# Minibinder changes against an HTH iclR-type domain-containing protein

The target was an HTH iclR-type domain-containing protein from Halobacteria.

Target sequence: MSETARQLSPCTRAQRDDELGCNPGQIIELLSDDDARAVFLSADEPTTVRELAAEHDLPLSTAYRKVDRLHESGLLTNLNRQSGETPAIYVRSADHVSVTYDEPIRIECVRNGKTLYCEH

Starting binder: SVIFVDGLDIEIEFEDGELDITIRMRNSRRKVQRRVSRILRELLEELMKVEGVIVDLEWRFPPDRTEIIRLRVRRRN

The two are predicted to dock like this:
């Protein structure tokens, strides 16, 4: 796991899955997006994109886009990605996110008691 | 303070030259959530223009679906 010690890596282990990573700007943008934020908070138990769309009165395409971005940022985990089952099941994967607005901007993500750190 | 007006509780403390704002939202309406998000974004943008300070922003997501946002403004060393 050669990339686990990089200082410039995103602050989640999503960096290890090539397409997933903690992007400080993306995480802040998503948590400031009312729909994405509501989706993230309501996913405290395993759920699907269709269920999230219905719960939040979102067009299905919008719900897919929000969930995809949340998953890419490491804020949602796809529980059945390895099995290939449909529909995809998601759950919230971050308990705590901290941002220090300094030079550089520093972001801390806490997930399952584990702290990850990145700088921008 | 655990009493929420419209699912919103805001505590403001100023100690030792540090400003500490804690916002808790639980069962708040989407309009309340949207207004808080916008106010926080705008406040952060203005605070980042202030010389000599560091702004810390913390989001916590307890299992009871309470969203806790803490904003702290402190002097840069």
């Amino acid at each position: 796991m050669s990339e686990t010690a990089r200082q410039l890596s995103p602050c989640t282990r999503a960096q290890r899955d090539d397409e997933l990573g903690c992007n400080p700007g993306q995480i802040i943008e998503l948590l400031s997006d009312d729909d994405a934020r509501a989706v993230f908070l309501s996913a405290d138990e395993p759920t699907t994109v269709r269920e999230l769309a219905a719960e939040h009165d979102l067009p299905l395409s919008t719900a897919y886009r929000k969930v995809d971005r949340l998953h890419e940022s490491g804020l949602l985990t796809n529980l059945n990605r390895q099995s290939g089952e449909t529909p995809a099941i998601y759950v919230r994967s971050a308990d705590h996110v901290s941002v220090t607005y300094d030079e550089p901007i520093r972001i801390e993500c806490v997930r399952n008691g584990k702290t990850l750190y990145c700088e921008h | 303070s655990v009493i929420f007006v419209d699912g919103l509780d805001i505590e403001i403390e100023f100690e030792d030259g540090e400003l500490d704002i804690t916002i808790r939202m639980r069962n708040s309406r989407r309009k309340v959530q949207r207004r808080v998000s916008r106010i926080l974004r705008e406040l952060l943008e203005e605070l980042m223009k202030v010389e000599g300070v560091i702004v810390d922003l913390e989001w916590r997501f307890p299992p009871d679906r309470t969203e806790i946002i803490r904003l702290r403004v402190r002097r840069r060393n």

All structures and outcomes here were computed by a prediction model, not measured, and real binding may differ.

## Strand, loop and helix contacts

The first candidate changed the binder's aspartate 56 to glutamate and proline 62 to valine, and ranked level with the start. On the fourth strand, Asp56 had hydrogen-bonded to target Thr100, while the longer Glu56 only grazed that stretch, suggesting the bond was dispensable. Loop position 62 made no lasting contact either way.

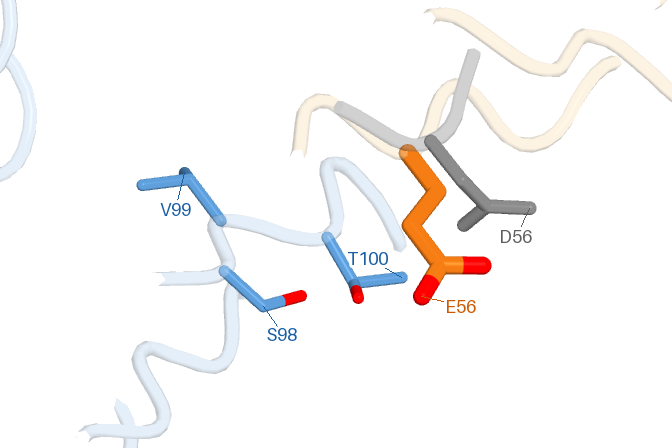
Aspartate 56 to glutamate beside target Ser98, Val99 and Thr100, with the old side chain gray, the new one orange and target residues blue. Each close-up shows one of several predicted models, with close polar atoms joined by dashes; the description keeps to bonds found in a majority of the models.

Changing isoleucine 69 to valine, on the fifth strand, also left the ranking unchanged. Ile69 had only brushed target Arg37, so the shorter side chain had little to lose.

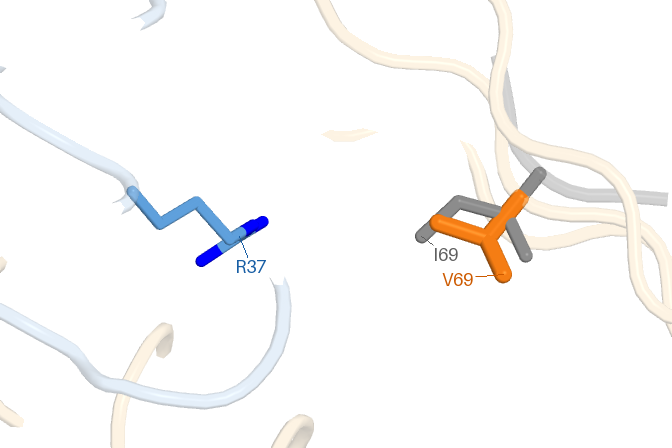
Isoleucine 69 to valine near target Arg37.

With arginine 65 changed to valine, predicted affinity stayed about the same. This loop residue gave up a salt bridge to target Asp44, which apparently contributed little.

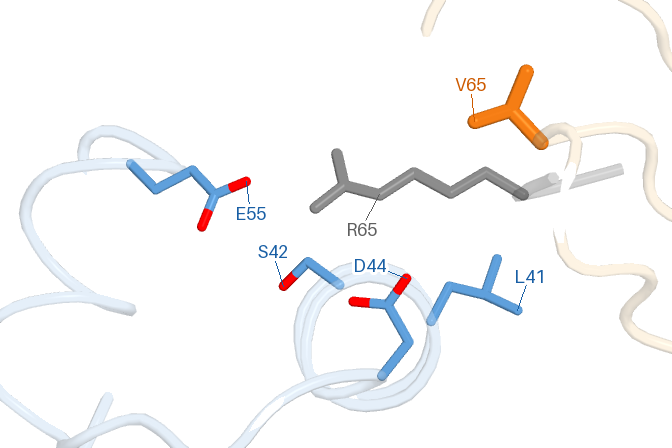
Arginine 65 to valine, with target Leu41, Ser42, Asp44 and Glu55.

Leucine 44 to tyrosine, together with arginine 65 to lysine, brought neither predicted gain nor loss. On the binder's helix, Tyr44 kept leucine's contact with target Tyr101 and also reached target Ile28. However, binder Val55 stopped packing against that target tyrosine, and Lys65 did not hold the salt bridge.

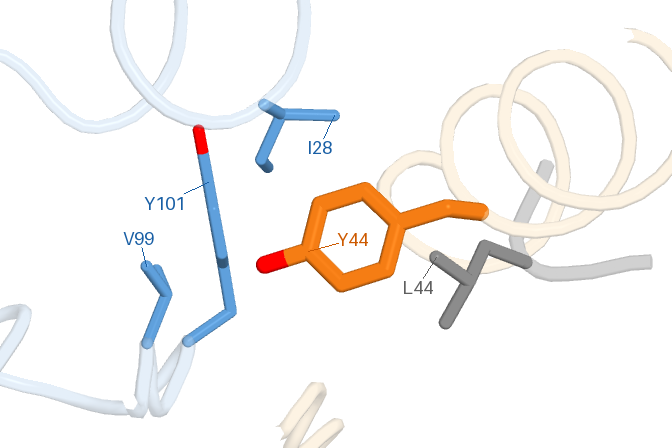
Leucine 44 to tyrosine, with target Ile28, Val99 and Tyr101.

## Around the paired strands

The candidate with valine 55 to histidine and aspartate 56 to leucine ranked lower than the current lead, still the starting design. His55 preserved the backbone hydrogen bond and packing with target Tyr101, and Leu56 traded a hydrogen bond for packing against target Thr100. The contacts did not clearly explain the loss.

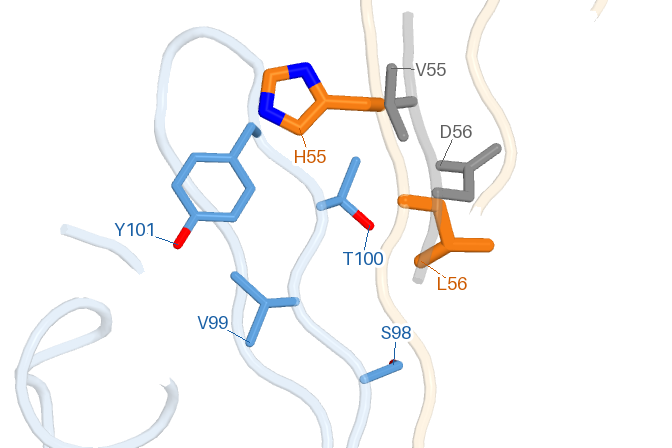
Valine 55 to histidine and aspartate 56 to leucine, along target Ser98 to Tyr101.

Tryptophan 59 to valine, paired with arginine 65 to threonine, came out behind in the prediction. Val59 maintained the strand's backbone bond to target Val97 but lacked the large ring that had rested on target Leu31. Thr65 lost the salt bridge, but valine had done so harmlessly, making the missing tryptophan the likelier cause.

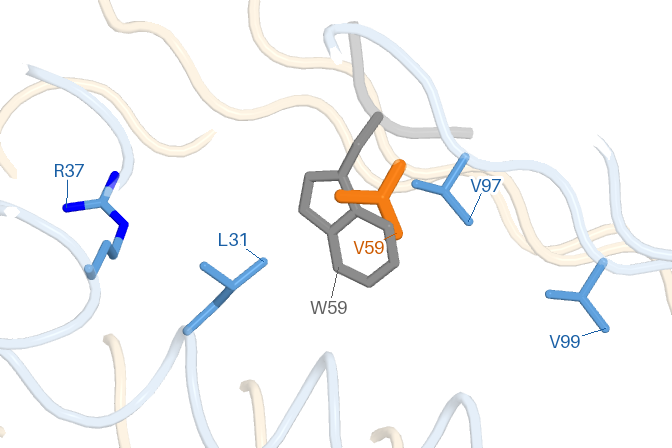
Tryptophan 59 to valine, with target Leu31, Arg37, Val97 and Val99.

Changing arginine 60 to lysine and phenylalanine 61 to histidine gave a large predicted loss. Lys60 lay against target His96, as arginine had. Just past the strand, Phe61 had packed against target Phe40, Leu41 and Asp95, with a backbone bond to the last. His61 retained only the leucine contact and bonded to target Arg92 instead. A smaller, polar ring probably suited this hydrophobic patch poorly, though it was not tested alone.

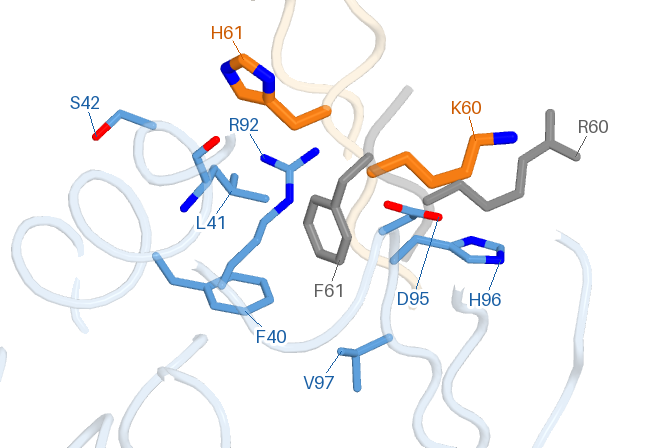
Phenylalanine 61 to histidine and arginine 60 to lysine, near target Phe40, Leu41, Arg92, Asp95 and His96.

Methionine 25 to arginine, on the third strand, ranked alongside the current lead. It replaced a glancing contact with target Arg37 by a nearby like charge. Any repulsion may have been small, or offset by a new salt bridge from binder Arg65 to target Glu55.

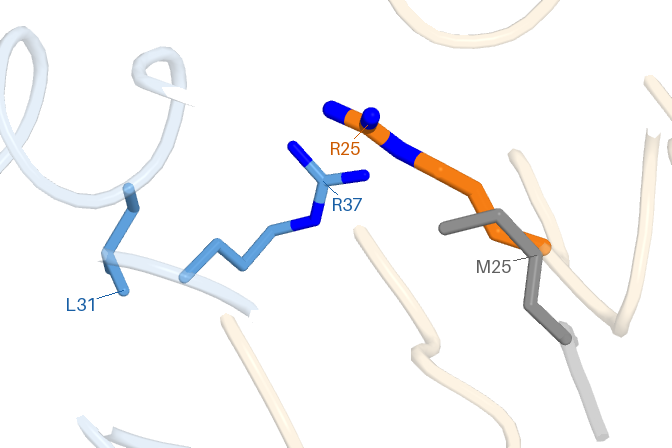
Methionine 25 to arginine, with target Leu31 and Arg37.

The candidate combining glutamate 58 to aspartate with arginine 65 to threonine ranked higher and became the current lead. Glu58 had simply leaned on target His96, whereas the shorter Asp58 also hydrogen-bonded to it. Binder Leu57 and Trp59 gained packing against target Ile28, while Thr65 had no stable partner. The new hydrogen bond plausibly helped, but neither change was isolated.

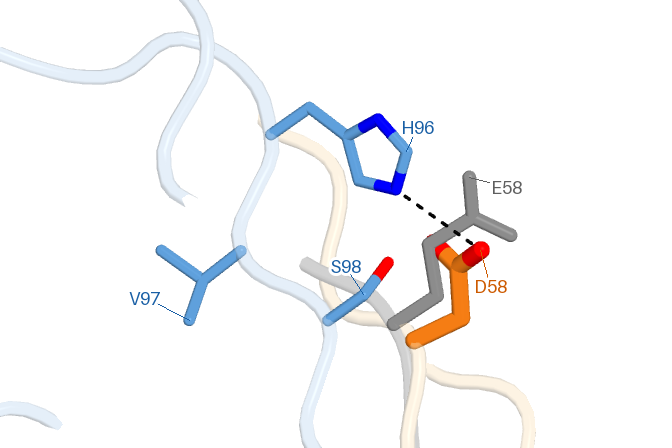
Glutamate 58 to aspartate, opposite target His96, Val97 and Ser98.

## Charged contacts

Predicted affinity was lower with glutamate 67 changed to phenylalanine and arginine 76 to methionine. Glu67, on the fifth strand, had formed a salt bridge with target Arg37, and Arg76, near the chain's end, another with target Asp102. Phe67 merely packed against its partner and Met76 hardly reached its own, so either lost charge pair could have been responsible.

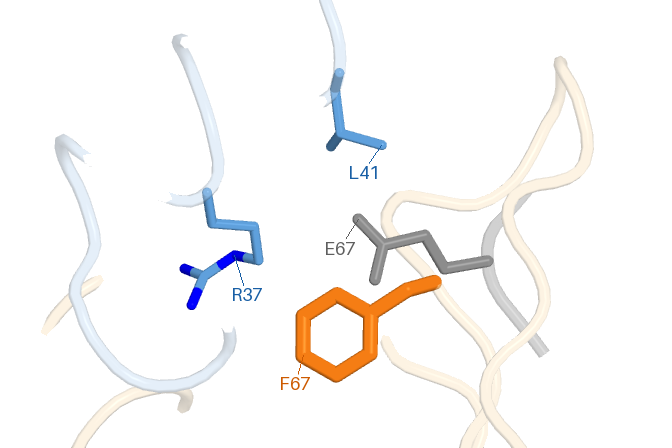
Glutamate 67 to phenylalanine, with target Arg37 and Leu41.

Arginine 34 to tyrosine, on the helix, made no appreciable difference to the ranking. The ring still lay against target Asp34 without arginine's salt bridge, suggesting that packing was enough here.

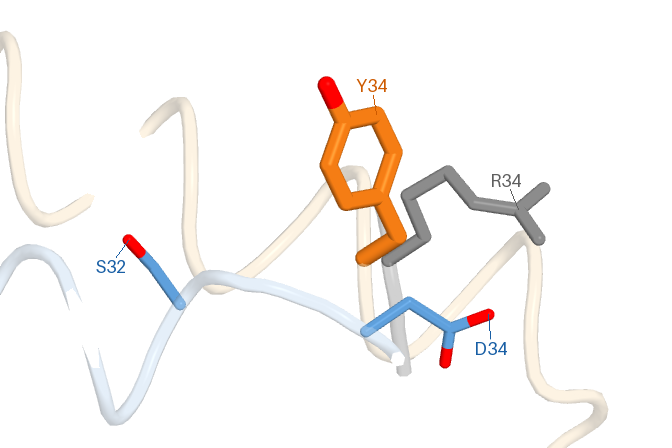
Arginine 34 to tyrosine, with target Ser32 and Asp34.

A candidate carrying arginine 60 to tyrosine and glutamate 67 to arginine ranked far worse. Tyr60 kept the contact with target His96. Arg67 rested on target Leu41 and could not pair with the like-charged target Arg37, and binder Arg30 lost its salt bridge to target Asp35. The charge reversal looked the likelier problem.

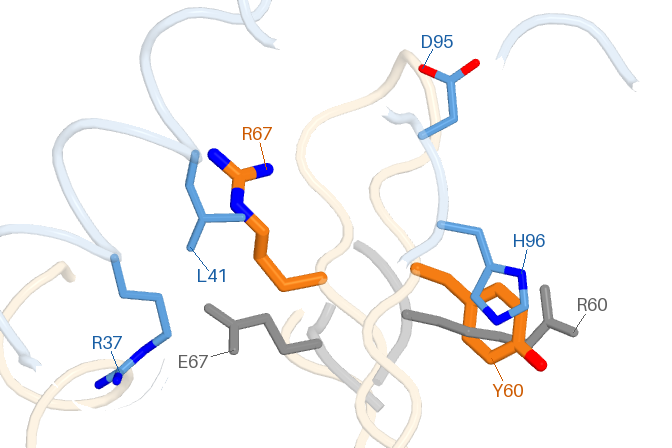
Arginine 60 to tyrosine and glutamate 67 to arginine, with target Arg37, Leu41, Asp95 and His96.

Arginine 30 to glutamate, with valine 55 to arginine, produced a predicted loss. The helix gave up its salt bridge to target Asp35 and placed a negative charge near target Asp34, which was probably unfavorable. Arg55 kept valine's contacts with target Tyr101, but binder Trp59 came away from target Ile28. Either change might have contributed.

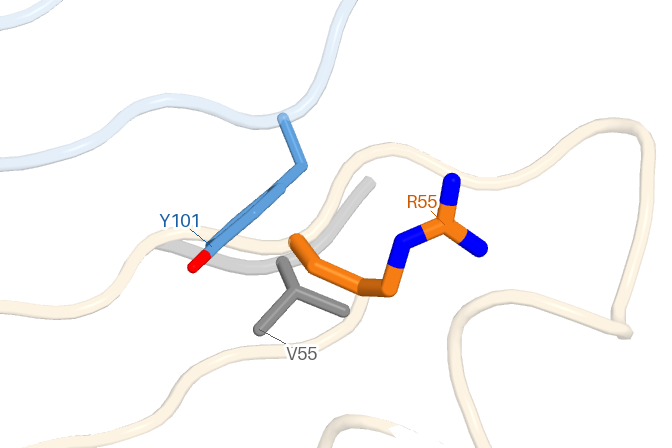
Valine 55 to arginine beside target Tyr101.

## The fourth strand and the facing helix

Aspartate 56 to isoleucine and arginine 60 to tyrosine together came out ahead in the prediction, and both entered the current lead. Ile56 lost the hydrogen bond to target Thr100 and only skimmed the target strand. Tyr60 stayed against target His96, and binder Asp58 added a hydrogen bond to target Ser98. Both new residues generally favor strands and may have steadied this one, though their shares were unresolved. The result also reinforced the suspicion that Arg67, rather than Tyr60, had caused the earlier large loss.

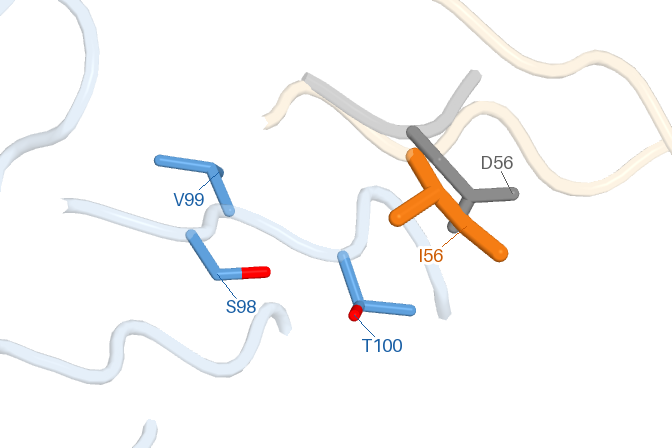
Aspartate 56 to isoleucine, opposite target Ser98, Val99 and Thr100.

Leucine 57 to glutamine ranked worse. Leu57 had packed against target Ile28 and Val99. Glutamine kept the backbone bond to the latter and hydrogen-bonded to target Tyr101, but lost the packing. A polar bond seemed a poor substitute for hydrophobic contact here.

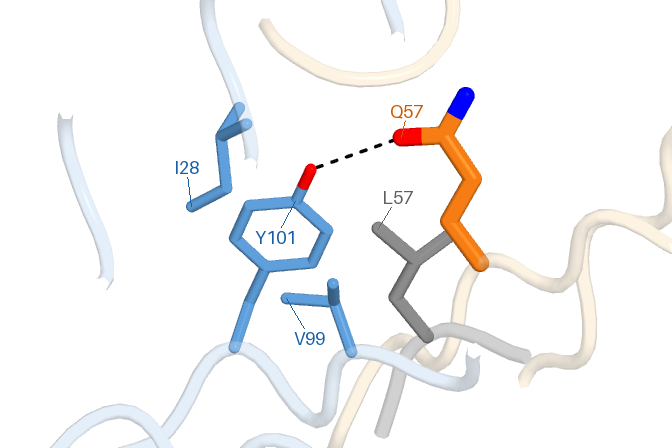
Leucine 57 to glutamine, among target Ile28, Val99 and Tyr101.

With leucine 44 changed to phenylalanine and leucine 57 to tyrosine, predicted affinity was much lower. Both rings touched target Ile28, but Tyr57 lost packing against target Val99. Binder Val55 no longer packed on target Tyr101, and binder Asp58 lost its bond to target His96. Since a ring at 44 had been tolerated earlier, crowding from Tyr57, or from both rings together, was a reasonable inference.

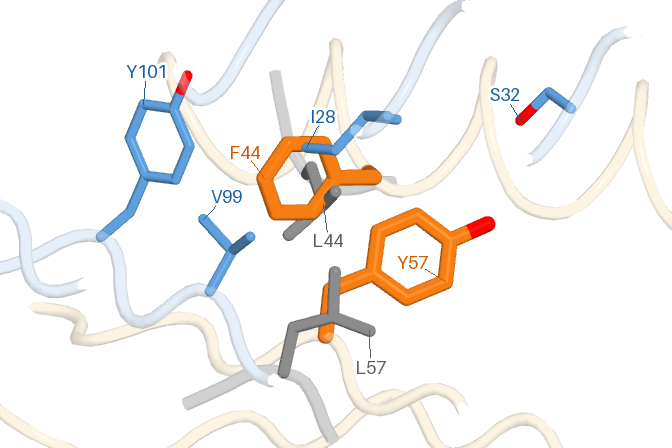
Leucine 57 to tyrosine and leucine 44 to phenylalanine, with target Ile28, Ser32, Val99 and Tyr101.

The candidate with leucine 57 to isoleucine and phenylalanine 61 to leucine ranked lower. Ile57 held the backbone bond but packed against neither target Ile28 nor Val99. Leu61 preserved most of phenylalanine's contacts and reached target Arg92, yet lost target Leu31. Both residues stayed hydrophobic, so shape probably mattered at one or both positions.

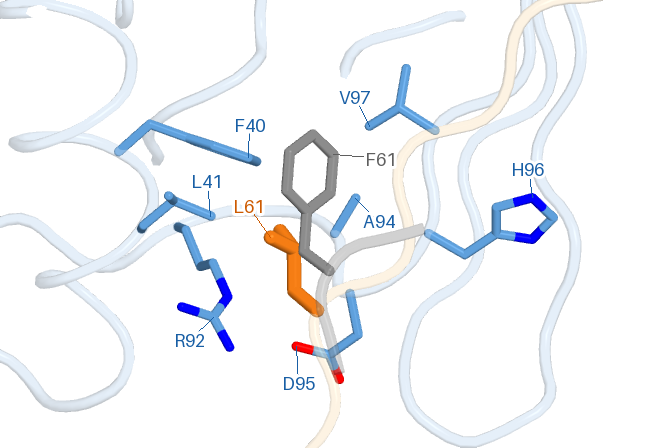
Phenylalanine 61 to leucine, with target Phe40, Leu41, Arg92 and Asp95.

Serine 37 to leucine, on the helix, gave a predicted gain and was carried forward. In the current lead, Ser37 had both hydrogen-bonded to and packed against target Ser32. Leucine kept only the packing, while binder Arg41 settled against target Ile28. The larger nonpolar side chain may have filled the gap better, and leucine also favors helices more than serine does.

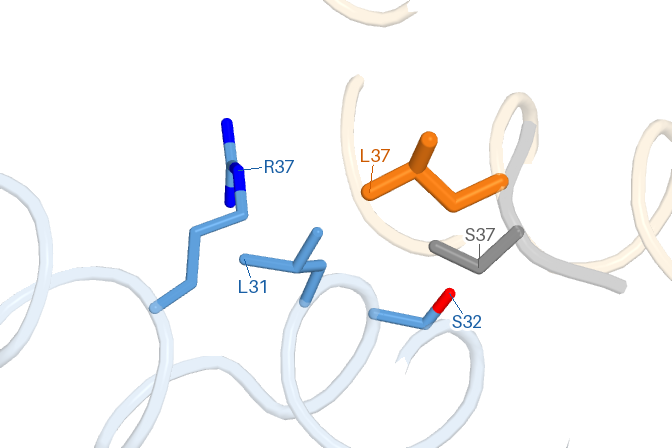
Serine 37 to leucine, with target Leu31, Ser32 and Arg37.

## What the target wants

That candidate was the best overall, ranking far higher than the start with a confidently predicted interface. It carried serine 37 to leucine, aspartate 56 to isoleucine, glutamate 58 to aspartate, arginine 60 to tyrosine and arginine 65 to threonine.

Final binder: SVIFVDGLDIEIEFEDGELDITIRMRNSRRKVQRRVLRILRELLEELMKVEGVIVILDWYFPPDTTEIIRLRVRRRN

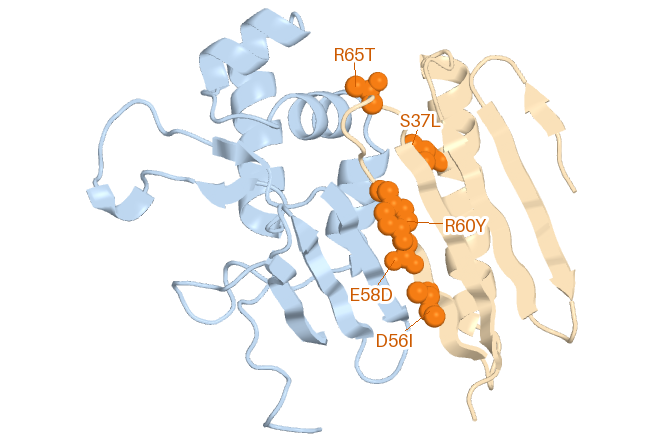
The final complex, with the target pale blue, the binder pale orange and side chains that differ from the start as orange spheres.

The predictions favored a binder strand paired with the target's, with backbone bonds from binder Val55, Leu57, Trp59 and Phe61 to target Tyr101, Val99, Val97 and Asp95, respectively. Its hydrophobic side chains appeared to carry the interface: compact valine at 55, leucine specifically at 57, and large aromatics at 59 and 61 against target Ile28, Leu31, Phe40 and Leu41. Between them, the preferred combination was Ile56, a short hydrogen-bonding Asp58 and Tyr60.

On the binder's helix, the predictions favored leucine at 37 against target Ser32, while Leu44 and Met48 covered target Tyr101. They also supported keeping binder Glu67 opposite target Arg37, Arg76 near target Asp102 and Arg30 near target Asp34 and Asp35, although these were only changed in pairs. Binder positions 25, 34, 62, 65 and 69 tolerated the substitutions tried alone or in neutral pairs.

The changes to avoid, on these predictions, were polar or differently shaped residues at 57, smaller side chains at 59 or 61, and charge reversals at 30 or 67.